# Side-chain edits in a minibinder against the transglycosylase RlpA

Target, endolytic peptidoglycan transglycosylase RlpA from Sphingomonadales: MRRAPTIRWTSMGVAALMLSACAGGNFRPVSDTPVRIGQPYSVRGVTYVPAAAPAYDALGYASWYGNESGNRTANGEKFHAGWITAAHTTLPLPTYVEVTALDSGRRILVRVNDRGPFLRGRIIDLSRGAAEELGIRAQGHAPVRVRRVEPSEKDRKRLRSGKPAAALPRVPERELQQLRTQLAQGR

Starting 65-residue minibinder: LDNVNPDLVHDPVDVFDVLMYSQNDEIVRRLIERNPETIEQILEADQAVSPLAAQRARERVEELQ

A model of the two together, with the target as the first chain:
Amino acid sequence: MRRAPTIRWTSMGVAALMLSACAGGNFRPVSDTPVRIGQPYSVRGVTYVPAAAPAYDALGYASWYGNESGNRTANGEKFHAGWITAAHTTLPLPTYVEVTALDSGRRILVRVNDRGPFLRGRIIDLSRGAAEELGIRAQGHAPVRVRRVEPSEKDRKRLRSGKPAAALPRVPERELQQLRTQLAQGR
Amino acid sequence: LDNVNPDLVHDPVDVFDVLMYSQNDEIVRRLIERNPETIEQILEADQAVSPLAAQRARERVEELQ
Repeated sequence: MRRAPTIRWTSMGVAALMLSACAGGNFRPVSDTPVRIGQPYSVRGVTYVPAAAPAYDALGYASWYGNESGNRTANGEKFHAGWITAAHTTLPLPTYVEVTALDSGRRILVRVNDRGPFLRGRIIDLSRGAAEELGIRAQGHAPVRVRRVEPSEKDRKRLRSGKPAAALPRVPERELQQLRTQLAQGR
Repeated sequence: LDNVNPDLVHDPVDVFDVLMYSQNDEIVRRLIERNPETIEQILEADQAVSPLAAQRARERVEELQ
């Protein structure tokens, strides 16, 4: 059972009709400008303060979105589950980040276009496509490093059209061990 | 999350964590049954910030009823 209809035009199984003038499919174009930071906001008693954060670099845990939806992200774009996107509570929209899986050393570029996750212990929520590219889809959640970057225009164009950016070399095991230690110490 | 007692989960942050990320469908179903107003509040709060986040939560609730 998905939703309760608000208005029906006919008794036949015709597509639902809206009570209000709200129209589905009104999505903002996928564009890197303007960038929106937004005002402080609260969800379930936790206050989030969006900020420019040009040197953002954090360790934590990622989760990922499940099935495809056609709904709108926080910056107004259509969500495509197979694209390489993410939700973050405070980074500007859009922001580009490098996400490193601390278990494997794989890393990818991801376009942040949504707010969330609103869960303790998670710093980023990846699309299904991003989780597949990072190799963590089967885990449900995974330890990551999330670092703000400014990719080339070529990589930005690929990400804005649902394609992976240029492949990045894996992180060496020595560095991964250092990052895992920092994460375990509550960093 | 997969071992929590859903009758003791009442904080909206904890309710949302269990709803979205528990692998134990029985716990999640009991959680939903016992927290109808909290779940409604979660959906409304998420909708105001991210329609996608709210839709994901709504789909999760529908899937497990």

The site combined strands and loops of the target. Binder helix 1 lay against target R44 and the F118–R120 loop, helix 3 met Y41, R44, R115 and F118, and helix 4 reached Y65, N71, R72, F79 and D125. All structures and binding outcomes here were computed, and none was measured experimentally. Each mutant was compared with the parent, meaning the best design up to that point.

## Mutant 1: A45E

Relative to the parent, A45E made the predicted interaction much weaker. Binder A45, in helix 3, had no steady target contact, and the mutant could not be placed reliably. A larger, charged side chain may have fitted poorly in this parent, though no lost contact accounted for the drop.

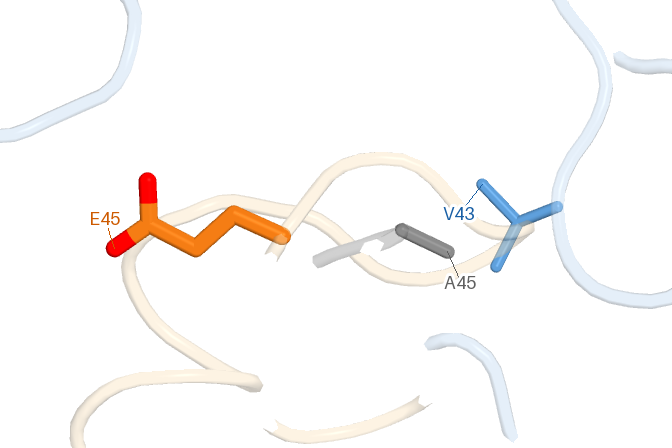
A45E overlaid on the parent's pose near target V43, with the old side chain gray, the new one orange and the target blue. Each close-up shows one of several predicted models, with close polar atoms joined by dashes; only those that persist from model to model count as bonds in the text.

## Mutant 2: R56E

R56E seemed to hurt predicted binding badly. In helix 4, R56 had packed against target Y65 and formed a salt bridge with target D125. The mutant had no convincing binding mode, plausibly because the edit turned an attractive charge pair into two opposing acids.

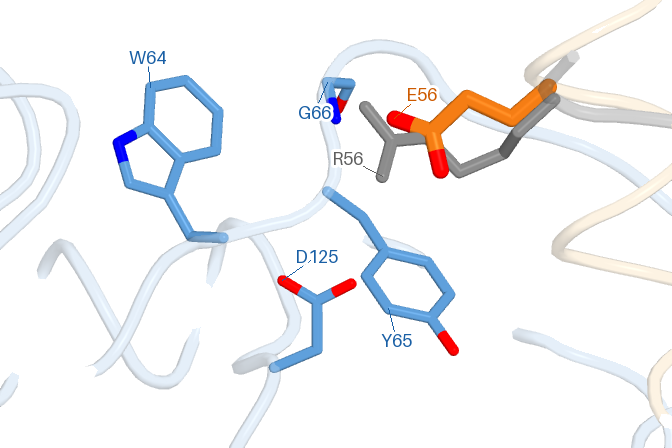
R56E overlaid on the parent's pose, with target W64, Y65, G66 and D125.

## Mutant 3: F16E and E62W

Set against the parent, the F16E/E62W mutant was inferior in predicted binding. F16, in helix 1, had rested against target R44, F118 and L119, while E62, in helix 4, had no regular partner on the target. The mutant's placement was uncertain. Putting a carboxylate on a largely nonpolar patch was the likelier cause, but the edits were not separated.

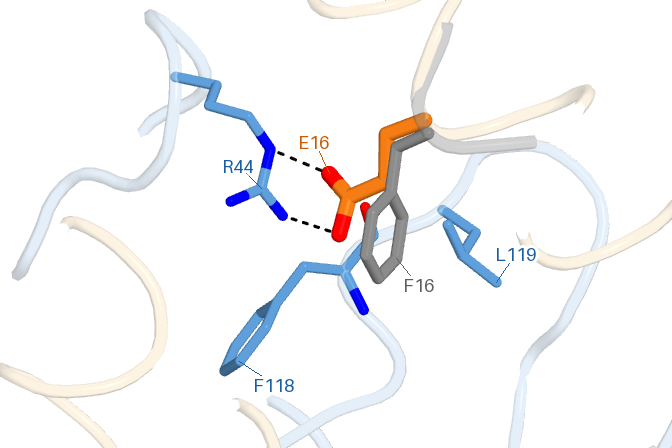
F16E with target R44, F118 and L119.

## Mutant 4: F16V

The modelled grip of the F16V mutant loosened sharply, and no dependable complex emerged. Valine kept the position hydrophobic but was probably too short to span target R44, F118 and L119 as the ring had.

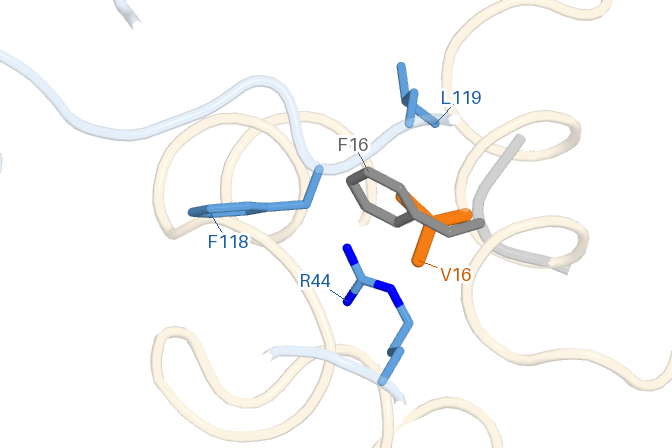
F16V overlaid on the parent's pose, with target R44, F118 and L119.

## Mutant 5: A45T

Following A45T, the complex showed greatly impaired predicted binding. The alanine had no persistent contact to lose, yet the binder's position became unclear. Threonine is neutral, so charge alone could not explain both results at 45. Extra bulk in this parent, or threonine's poor fit to helices, may have contributed.

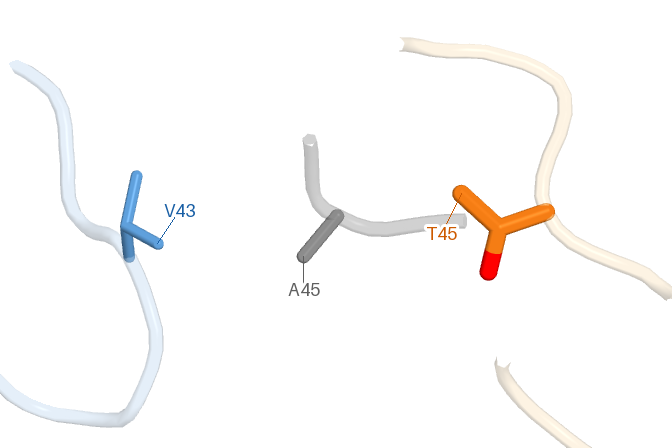
A45T overlaid on the parent's pose near target V43.

## Mutant 6: V13A

Compared with the parent, V13A made the computed interaction far weaker. V13, in helix 1, had leaned on target R120, and the mutant found no well-defined orientation. Arginine offers a nonpolar stem for packing, which alanine's single methyl may not have reached.

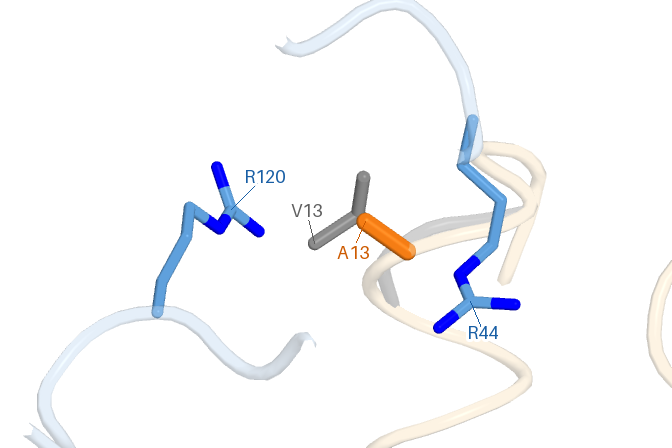
V13A overlaid on the parent's pose, with target R44 and R120.

## Mutant 7: F16I

F16I appeared to hurt predicted binding severely, leaving the docking unresolved. Isoleucine is larger than valine but still did not replace phenylalanine against target R44, F118 and L119. That suggested a need for a flat aromatic face as well as hydrophobicity.

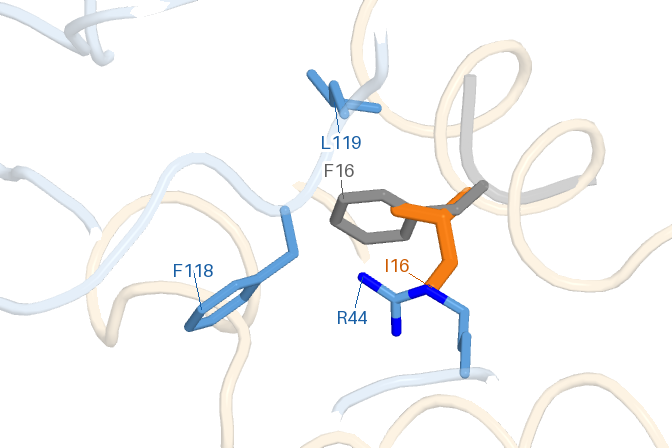
F16I overlaid on the parent's pose, with target R44, F118 and L119.

## Mutant 8: V49K

The V49K mutant's predicted binding was far inferior to the parent's. V49, in helix 3, had nestled among target Y41, R115 and F118, whereas the lysine version had no trustworthy placement. A long, positive side chain probably suited neither the aromatic rings nor the neighboring arginine.

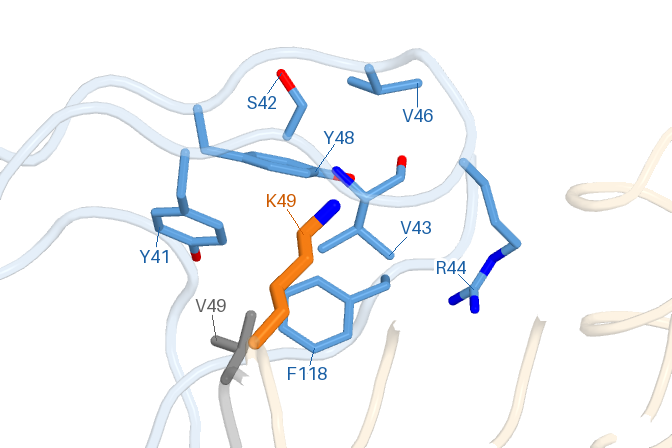
V49K overlaid on the parent's pose, with target residues including Y41, V43, R44 and F118.

## Mutant 9: V13Q

With V13Q, the binder's predicted grip loosened. Valine had packed against target R120, and the new complex was too uncertain to assign contacts. Together with V13A, this hinted that the position needed some nonpolar bulk. The starting design remained the parent.

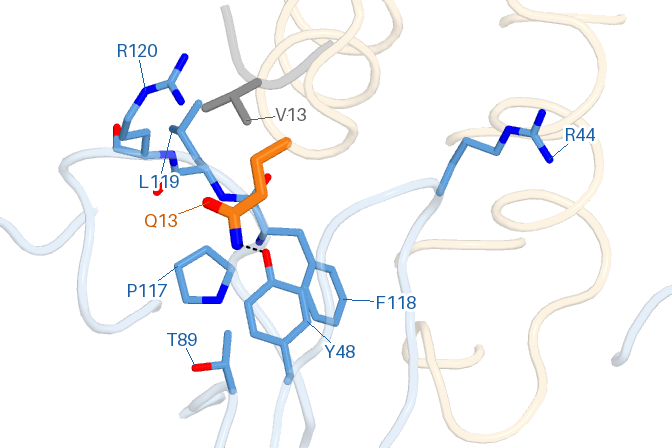
V13Q with target residues including R44, F118, L119 and R120.

## Mutant 10: D46L

Following D46L, the complex showed improved predicted binding. In helix 3, D46 had formed a salt bridge with target R44, while leucine packed against target V43 and F118 instead. Covering those nonpolar groups apparently outweighed the lost charge pair.

Nearby contacts also shifted. Binder V13 moved from target R120 to R44, binder F16 lost target L119, and binder V49 lost target F118. D46L was carried forward.

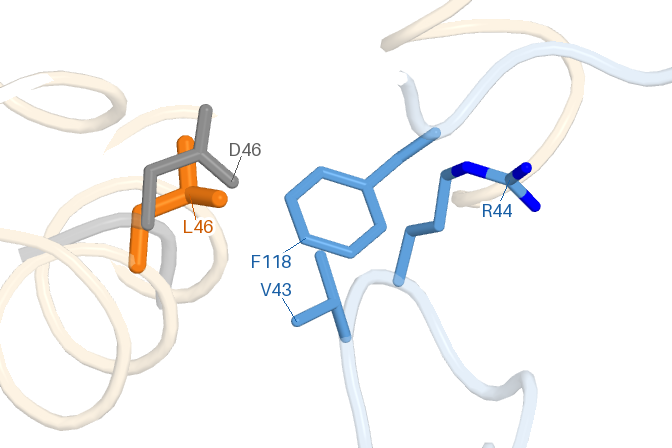
D46L with target V43, R44 and F118.

## Mutant 11: P12I

Relative to the new parent, P12I made the modelled interaction weaker. P12, in helix 1, had sat against target R44, but isoleucine held no steady contact. Binder F16 picked up target V43 while binder L46 lost it, and binder Y21 gained a hydrogen bond to the backbone of target F118. These gains evidently did not compensate. Proline's compact ring may have helped seat this end of the helix.

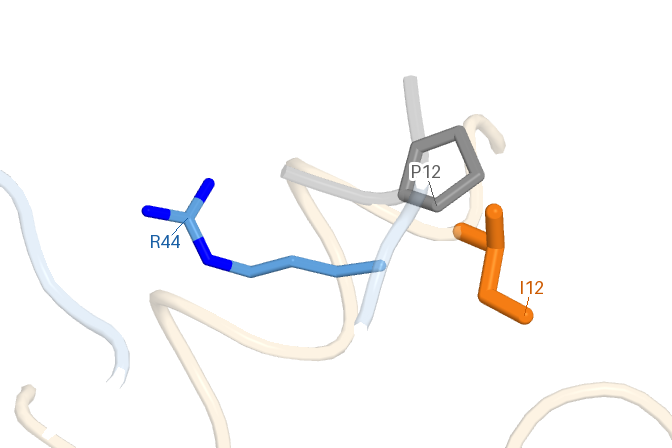
P12I with target R44.

## Mutant 12: Y21F and A53L

Together, Y21F and A53L seemed to hurt predicted binding greatly. Y21, in helix 1, had packed on target L119, while A53, in helix 4, had no lasting target contact. The mutant yielded no credible arrangement. Leucine may have crowded the binder's own fold, but the contacts did not show which edit was responsible.

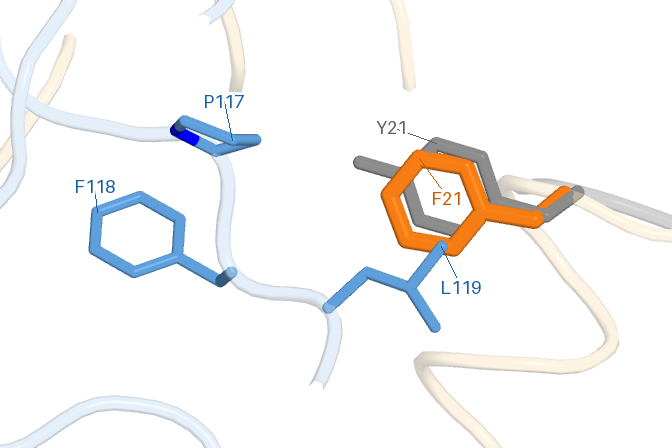
Y21F overlaid on the parent's pose, with target P117, F118 and L119.

## Mutant 13: L52K

Set against the parent, L52K was inferior in computed binding. In the parent's helix 4, L52 had packed against target T73 and F79 and made a backbone-to-backbone hydrogen bond with target R72. Lysine kept the R72 and F79 contacts, lost T73 and formed a salt bridge with target D114. Binder D17 also paired with target R44. The new salt bridges presumably did not repay the lost packing and the cost of partly burying a charge.

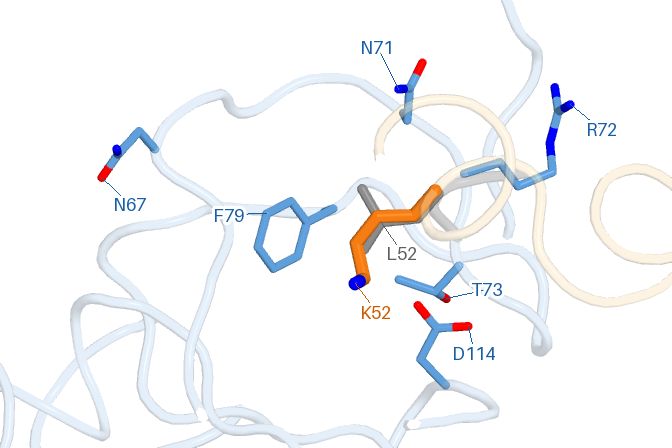
L52K with target residues including R72, T73, F79 and D114.

## Mutant 14: F16Y

The predicted grip of the F16Y mutant tightened. Tyrosine preserved the ring's packing against target R44 and F118, and neighboring binder D17 gained salt bridges with target R44 and R120. The hydroxyl showed no hydrogen bond of its own to the target, so the benefit may have been indirect. F16Y joined D46L in the parent.

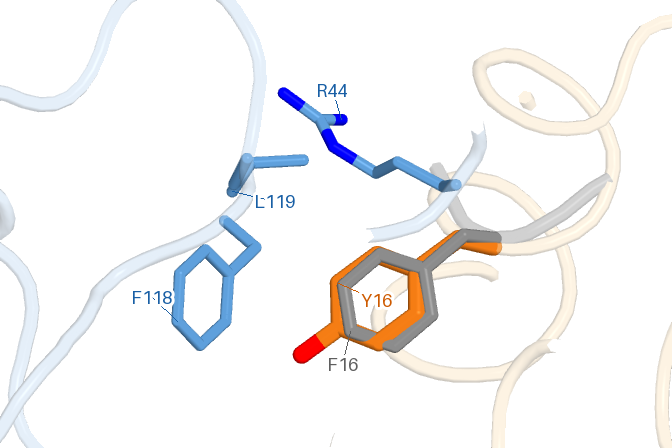
F16Y with target R44, F118 and L119.

## Mutant 15: Y21M and A45E

Following Y21M and A45E, the complex showed improved predicted binding, and both edits were kept. Methionine retained tyrosine's contact with target L119. A45 already touched target V43 in this parent, and glutamate kept that packing while adding a hydrogen bond to the backbone of target R44. Binder Y16 and M20 gained contacts with target L119, while binder D17 gave up L119 and hydrogen-bonded to the backbone of target R120.

A45E alone had fared very poorly in the starting design. Its surroundings, now including L46, Y16 and M21, may have made room for it, but neither new edit could be credited separately.

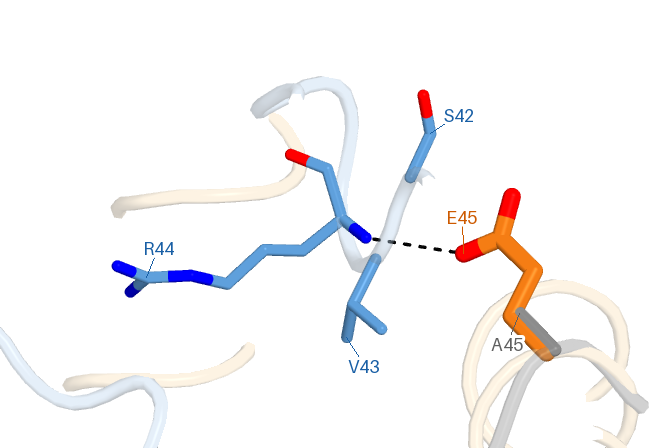
A45E with target S42, V43 and R44.

## The final design and what the target wants

The best design carried F16Y, Y21M, A45E and D46L. Its predicted binding was far better than the starting design's, and its interface was modelled with confidence.

Final sequence: LDNVNPDLVHDPVDVYDVLMMSQNDEIVRRLIERNPETIEQILEELQAVSPLAAQRARERVEELQ

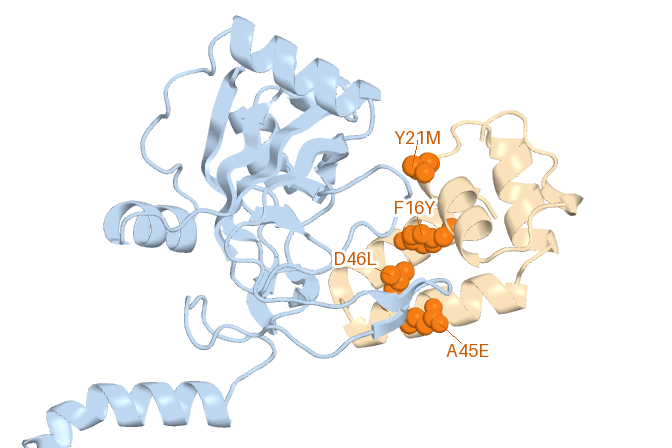
The final complex, with the target pale blue, the binder pale orange and the side chains changed by F16Y, Y21M, A45E and D46L as orange spheres.

The predictions favored nonpolar packing around target V43, F118 and L119 and along R44. On the binder, that meant an aromatic ring at 16, preferably tyrosine, and leucine over aspartate at 46. Proline at 12, valine at 13 and 49, and leucine at 52 each beat the replacements tried. M21 and E45 were favored as a pair, with Y16 and L46 already present.

Charge pairs accompanied this packing: binder D14 and D17 met target R120, D17 also met target R44, and binder R56 met target D125. The predictions disfavored reversing the charge at 56, removing the ring at 16, putting lysine at 49 or 52, and enlarging A45 in the starting background. An added salt bridge was no guarantee of better predicted binding when it came at the expense of nonpolar contact.